Mutating a nanobody against a RelE/ParE family toxin

Target sequence: MWQTDFYTSTSGKSPVIEFIRDLQKIEKAKITNCIDLLTNHGPNLHEPHSKKLSGYKNLFELRTSGNSPIRLIYYQVGQKYIILHGFIKKTNKTPRKEIQTALNRIS

Starting nanobody sequence: QVQLQESGGGLVQAGGSLRLSCAASGTTFILRDMGWYRQAPGKEREFVAAIDDRDTTYYADSVKGRFTISRDNAKNTVYLQMNSLKPEDTAVYYCAVLPLGSYRPSSVLYWGQGTQVTVSS

The target is a type II toxin-antitoxin system RelE/ParE family toxin from Candidatus Amesbacteria. The site is mostly helical, running from Ile17 to Asn40, with Phe6 on a strand. It mixes hydrophobic residues (Phe6, Ile17, Ile20, Ile35) with basic ones (Arg21, Lys25, Lys28) and acidic ones (Glu18, Asp22, Asp36).

All structures and outcomes here come from a predictive model, and real binding may differ. Residues are numbered sequentially along each chain, not by an antibody scheme. Each candidate mutates the working design, the best nanobody so far, and is compared with it.

1. I30V/L31I gives a poorer predicted binder. In the working design these CDR1 residues supply hydrophobic packing, Ile30 against the target's Ile17 and Leu31 against its Ile20 and Thr32. The candidate has no reliable pose. Both replacements remain hydrophobic, so side-chain shape probably matters here.

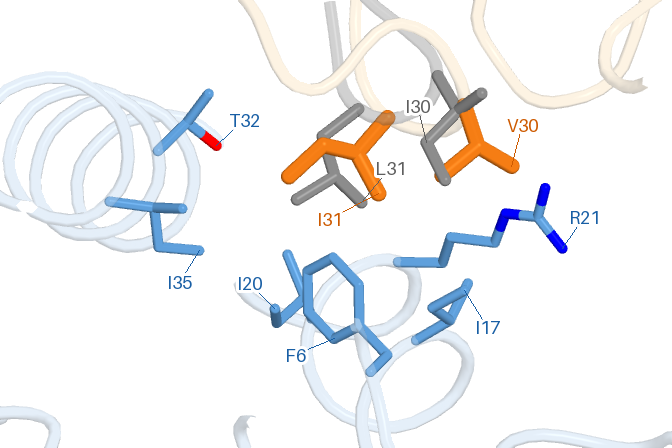
I30V/L31I near the target's Phe6, Ile17, Ile20 and Thr32, with old side chains gray, new ones orange and target residues blue. Throughout, dashed lines are the polar contacts of just the one model drawn; the text goes by what most predictions agree on, which may be fewer bonds.

2. R104L/S107G leaves predicted affinity essentially unchanged. Neither CDR3 position holds a lasting contact with the toxin before or after, which may explain the tolerance. The working design stays.

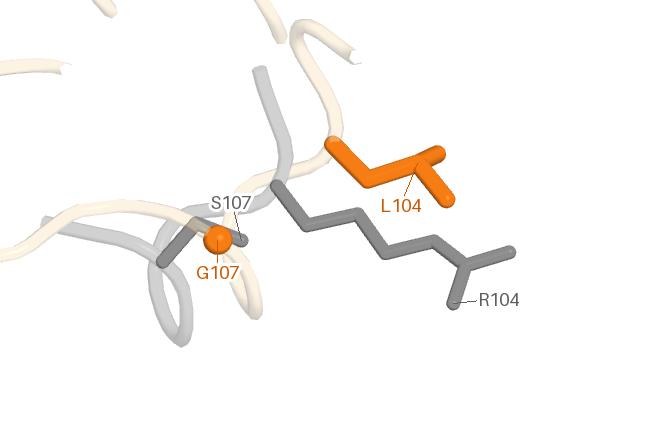
R104L/S107G, with no target residue close enough to draw.

3. With D33E/R54L, predicted affinity decreases. Asp33 in CDR1 forms salt bridges with the target's Lys25 and Lys28, whereas the longer Glu33 only grazes Lys25. In CDR2, Leu54 preserves Arg54's packing against the target's Arg21 but has no charge to pair with Glu18 and Asp22. The nanobody's Ile30 also loses its packing.

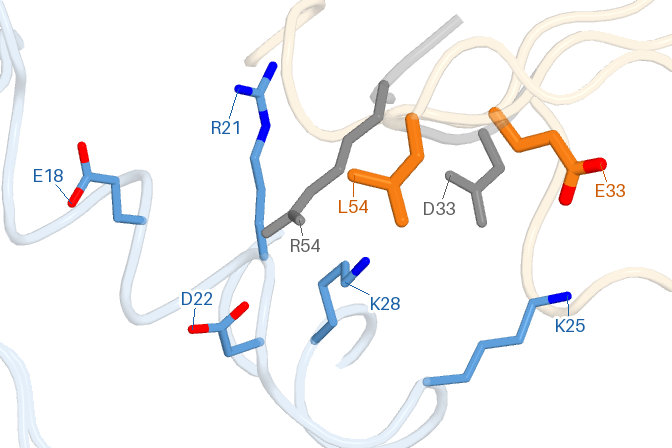
D33E/R54L beside the target's Glu18, Arg21, Asp22, Lys25 and Lys28.

4. R32S/D52K is predicted to bind much more weakly, and the model finds no dependable pose. Arg32 in CDR1 normally lies against the target's Thr32, hydrogen-bonds to Asn33 and forms a salt bridge with Asp36. Serine lacks that reach and charge. The lysine replacing Asp52 in CDR2 may also be repelled by the target's nearby Lys25.

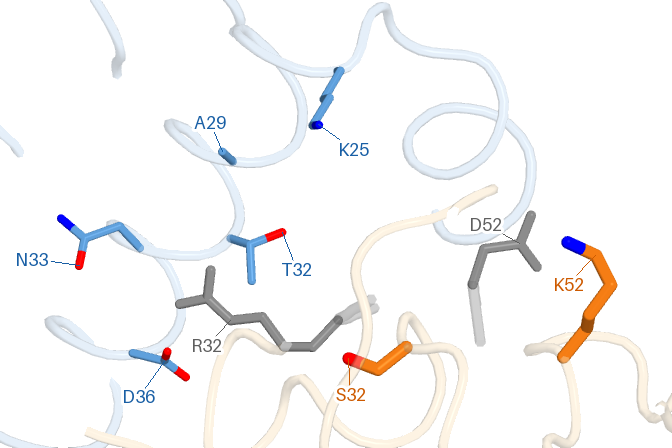
R32S/D52K near the target's Lys25, Thr32, Asn33 and Asp36.

5. D53E/R54H is a poorer predicted binder. Glu53 keeps Asp53's salt bridges to the target's Arg21 and Lys28, but not its packing or backbone hydrogen bond with Arg21. His54, probably uncharged, gives up the target's Glu18 and Asp22 and merely brushes Arg21. Elsewhere in the nanobody, Asp33 loses its salt bridges, while Gly26 gains a backbone hydrogen bond to the target's Asn40.

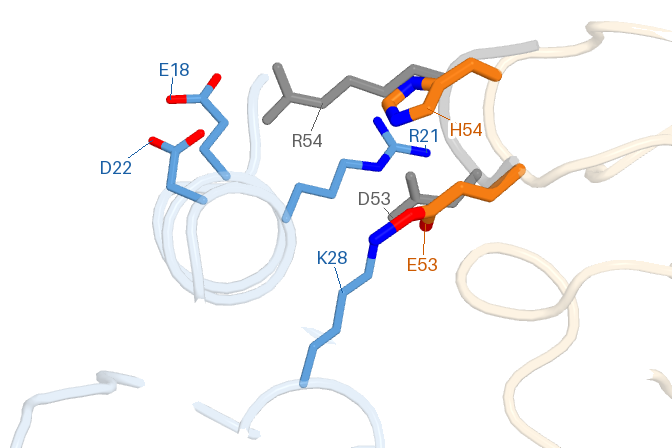
D53E/R54H beside the target's Glu18, Arg21, Asp22 and Lys28.

6. Predicted affinity decreases sharply with T28Y/R32H, and no convincing pose remains. Thr28 in CDR1 rests on the target's Phe6 and hydrogen-bonds to Asp36 through backbone and side chain. Tyrosine may be too bulky there, while histidine is unlikely to reproduce Arg32's salt bridge to the same aspartate.

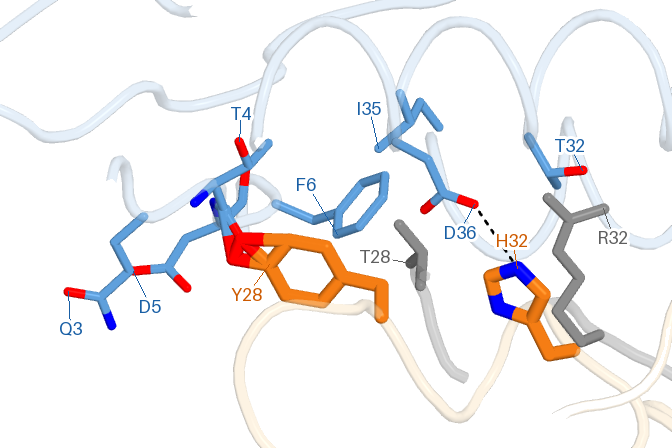
T28Y/R32H near the target's Phe6, Thr32, Ile35 and Asp36.

7. L31G/L109A is predicted to bind more weakly, again without a trustworthy pose. Glycine removes the side chain that packs against the target's Ile20 and Thr32. Leu109 in CDR3 has no persistent contact to lose, so position 31 is the likelier cause.

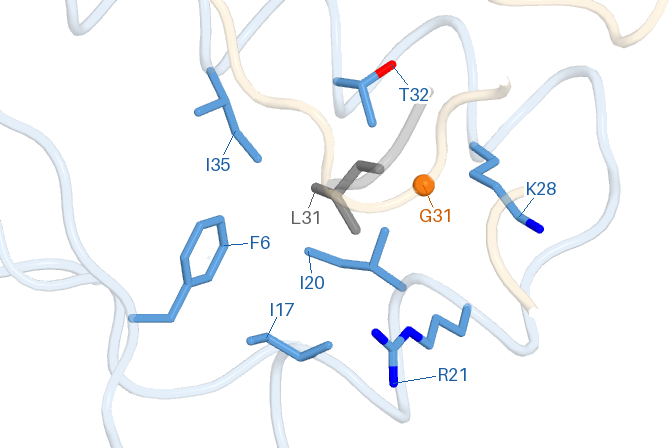
L31G among the target's Phe6, Ile17, Ile20, Thr32 and Ile35.

8. L31I/D53E makes a far poorer predicted binder, which the model cannot place with confidence. Glu53 allows a pose in candidate 5, whereas Ile31 also accompanies the lost pose in candidate 1. Isoleucine branches closer to the backbone than leucine and may fit badly against the target's Ile20 and Thr32.

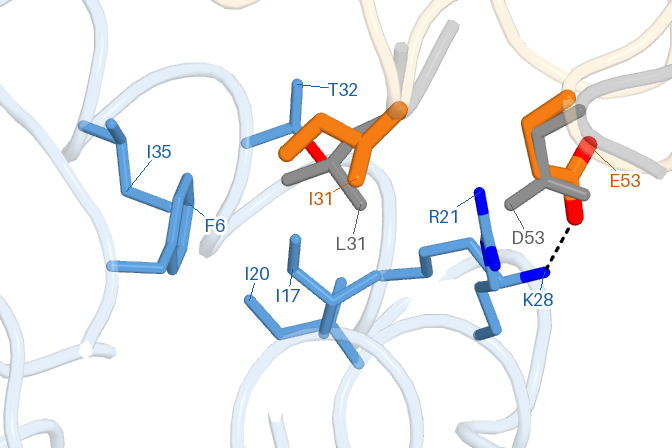
L31I/D53E near the target's Ile20, Arg21, Lys28 and Thr32.

9. Under R54D/L100A, predicted affinity decreases. Asp54 reverses the charge facing the target's Glu18 and Asp22 and holds none of the arginine's contacts. In CDR3, Ala100 packs against the target's Lys25, which Leu100 only skims, while the nanobody's Asp33 lets go of Lys28. The charge reversal plausibly outweighs the new packing.

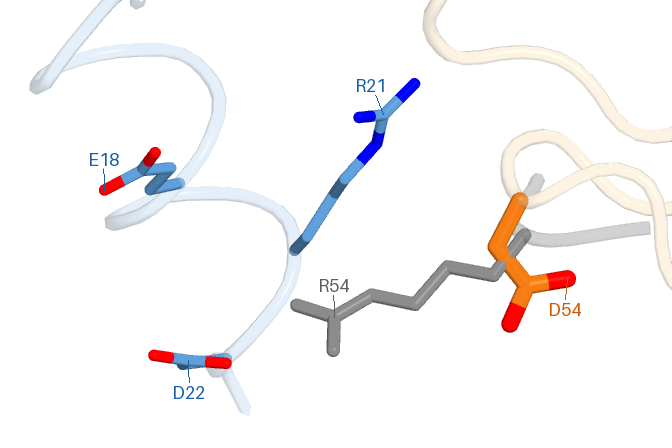
R54D beside the target's Glu18, Arg21 and Asp22.

10. G26D/I30V is predicted to bind more weakly. Val30 still packs on the target's Ile17, but Asp26 brings a negative charge close to its Asp36. The nanobody's Thr27 and Thr28 lose their hydrogen bonds to Asp36 and pick up the target's Thr4 backbone and Ile35, respectively. Repulsion may be shifting CDR1.

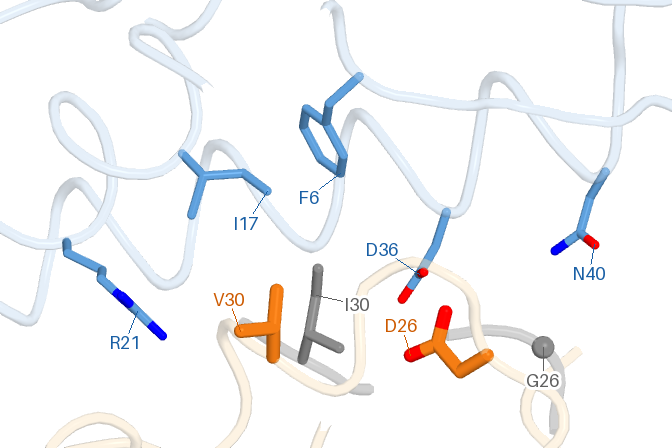
G26D/I30V near the target's Phe6, Ile17, Asp36 and Asn40.

11. T27G/D52W is a much poorer predicted binder, with no credible pose. Glycine removes the hydroxyl group with which Thr27 can hydrogen-bond to the target's Asp36. Tryptophan adds considerable bulk where Asp52 just reaches the target's Lys25. Either could be responsible.

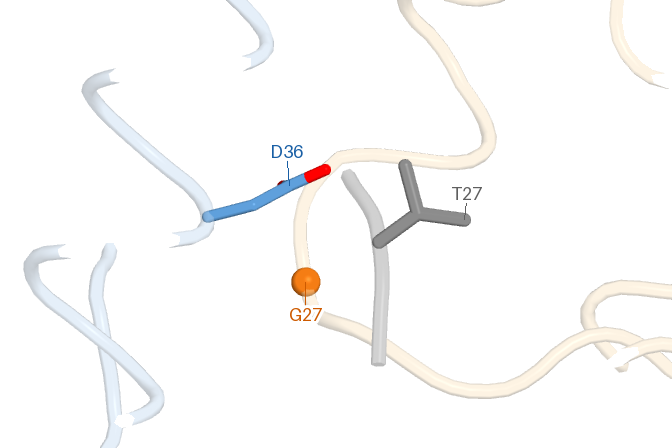
T27G near the target's Asp36, with the variant laid onto the earlier design's pose.

12. Predicted affinity decreases with R32Y/Y110S. Tyr32 packs on the target's Thr32 and Asp36 and hydrogen-bonds to the latter, but the salt bridge and the bond to Asn33 disappear. Ser110 loses Tyr110's faint touch on Asn33. The nanobody's Thr27 and Thr28 also rearrange, giving up part of their hold on the target's Asp36 and Phe6. Tyrosine seems an incomplete substitute for arginine.

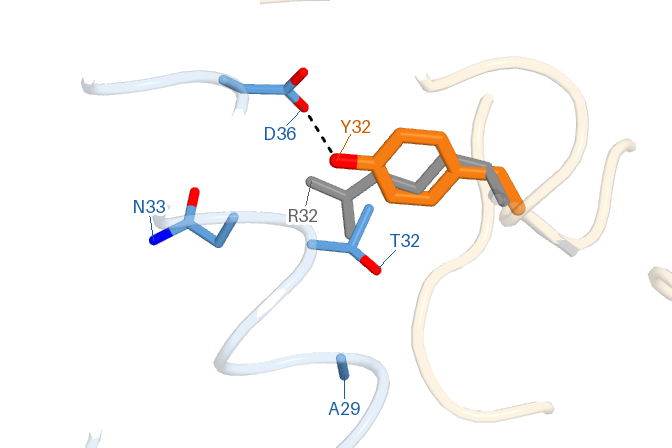
R32Y beside the target's Ala29, Thr32, Asn33 and Asp36.

13. L100P/P105V is predicted to bind more tightly and becomes the working design. Pro100 packs against the target's Lys25 and Ala29, where leucine hardly reaches Lys25, and position 105 remains out of steady contact. New hydrogen bonds join the nanobody's Gly26 backbone to the target's Asn40, and its Arg54 to the Arg21 backbone. Asp33 loses its salt bridges, so they appear dispensable. Proline's compact ring may help seat CDR3, though the mutations are not tested separately.

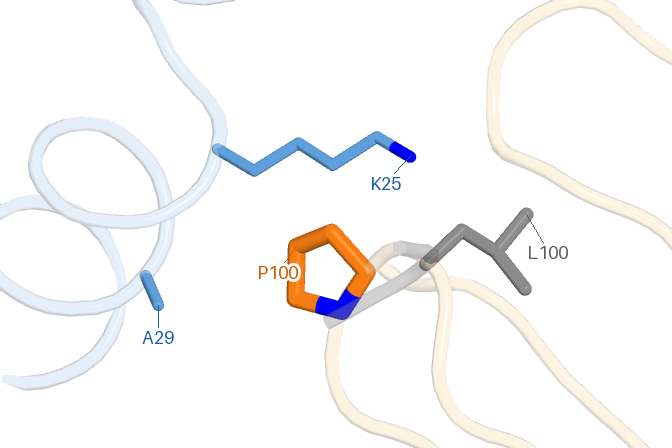
L100P beside the target's Lys25 and Ala29.

14. With M34L/Y103R, predicted affinity increases, and both mutations are carried forward. Neither position 34 in CDR1 nor position 103 in CDR3 steadily touches the toxin, before or after. The contacts do not explain this gain.

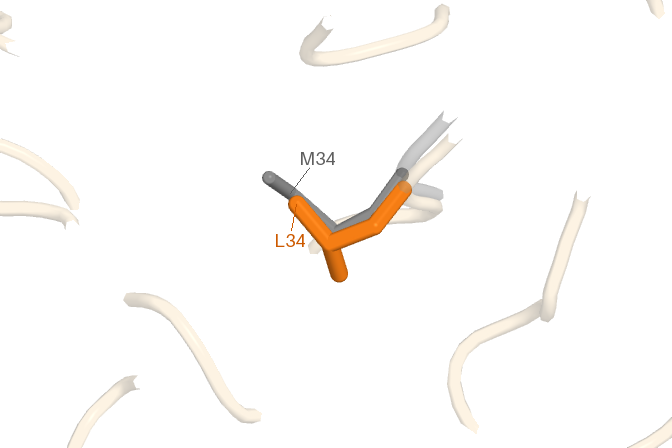
M34L, with no target residue close enough to draw.

15. G26L/R54D is predicted to bind far more weakly. Leu26 loses glycine's backbone hydrogen bond to the target's Asn40, and Asp54 again forfeits Glu18, Asp22 and Arg21. The nanobody's Thr27 moves from the target's Asp36 to Thr4, and its Thr28 leaves Phe6. Together with candidate 10, this suggests that a side chain at position 26 displaces CDR1.

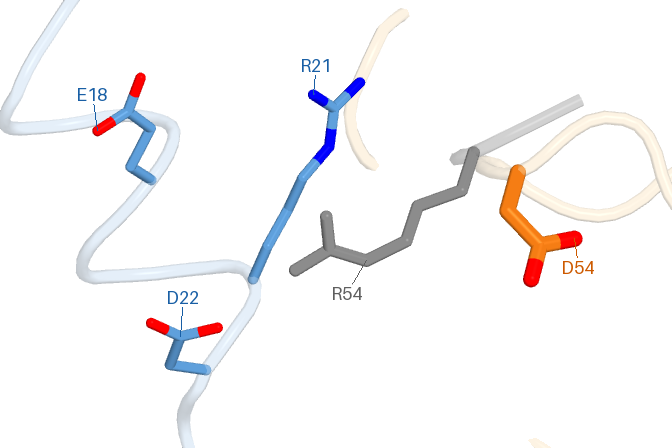
R54D near the target's Glu18, Arg21 and Asp22.

16. T28S/D53Q yields a poorer predicted binder. Lacking threonine's methyl group, Ser28 no longer packs on the target's Phe6 and Ile35, and its hydrogen bonds to Asp36 lapse. Neutral Gln53 cannot form salt bridges and only brushes the target's Arg21 and Lys28. New hydrogen bonds from Arg32 to the target's Thr32 and from Tyr110 to its Asp36 apparently fail to compensate.

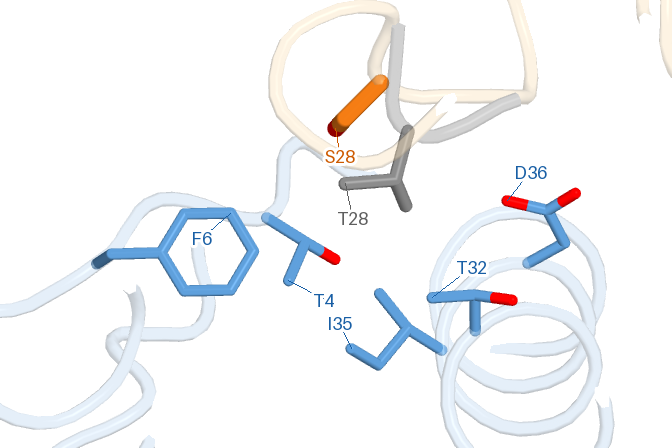
T28S among the target's Thr4, Phe6, Thr32, Ile35 and Asp36.

17. Predicted affinity decreases with T27V/R32A. Valine matches threonine's shape but lacks its hydroxyl, so the hydrogen bond to the target's Asp36 goes. Ala32 keeps none of arginine's contacts with the target's Thr32, Asn33 and Asp36. Both mutations strip polar partners from that aspartate, a likely reason for the decline.

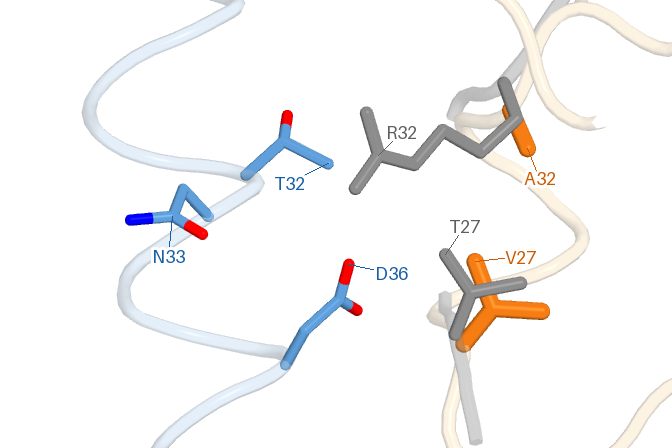
T27V/R32A beside the target's Thr32, Asn33 and Asp36.

18. P100R/G101L is predicted to bind more weakly. Arg100 still packs on the target's Lys25, Leu101 loses glycine's slight contact with it, and the Leu31 backbone gains a hydrogen bond to the target's Lys28. These small changes explain little. A positive charge beside lysine, or an altered CDR3 shape, may be the cost.

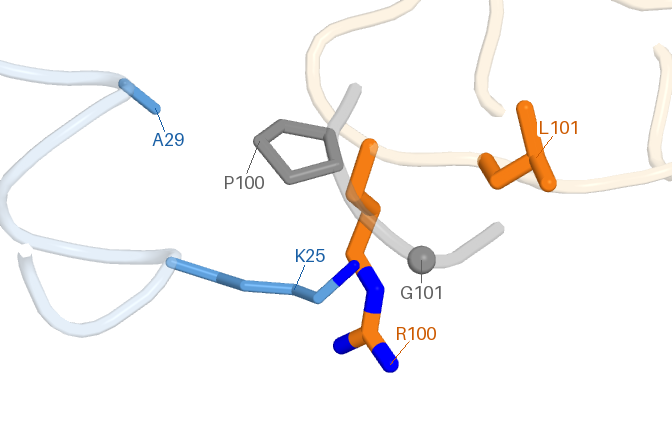
P100R/G101L near the target's Lys25 and Ala29.

The best design overall is candidate 14, carrying M34L/L100P/Y103R/P105V. It is a far better predicted binder than the starting nanobody, although confidence in its modelled interface is only moderate.

Final nanobody sequence: QVQLQESGGGLVQAGGSLRLSCAASGTTFILRDLGWYRQAPGKEREFVAAIDDRDTTYYADSVKGRFTISRDNAKNTVYLQMNSLKPEDTAVYYCAVLPPGSRRVSSVLYWGQGTQVTVSS

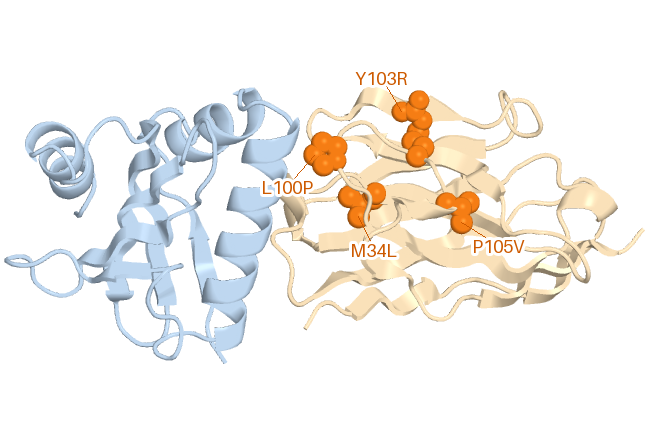
The final complex, with the target pale blue, the nanobody pale orange and side chains that differ from the start as orange spheres.

Because every candidate changes two positions, preferences at single positions are inferences. The predictions favor an interface carried by CDR1 and CDR2. The target's Asp36 is best served by the hydroxyl groups of Thr27 and Thr28 and the positive charge of Arg32, with Gly26 leaving its backbone free to meet Asn40. The hydrophobic patch suits Thr28 against the target's Phe6 and Ile35, an aliphatic residue such as Ile30 against Ile17, and leucine in particular at position 31 against Ile20 and Thr32. In CDR2, charges should complement the target's, with Asp53 facing Arg21 and Lys28, and Arg54 facing Glu18 and Asp22. In CDR3, the compact Pro100 is favored against the target's Lys25, and Leu34, Arg103 and Val105 are worth keeping despite having no steady contacts.

The predictions argue against an acidic side chain facing the target's Asp36 or Glu18 and Asp22, and against losing the charges at nanobody positions 32, 53 and 54. They also disfavor added bulk at 26, 28 or 52, and shortening or reshaping Leu31.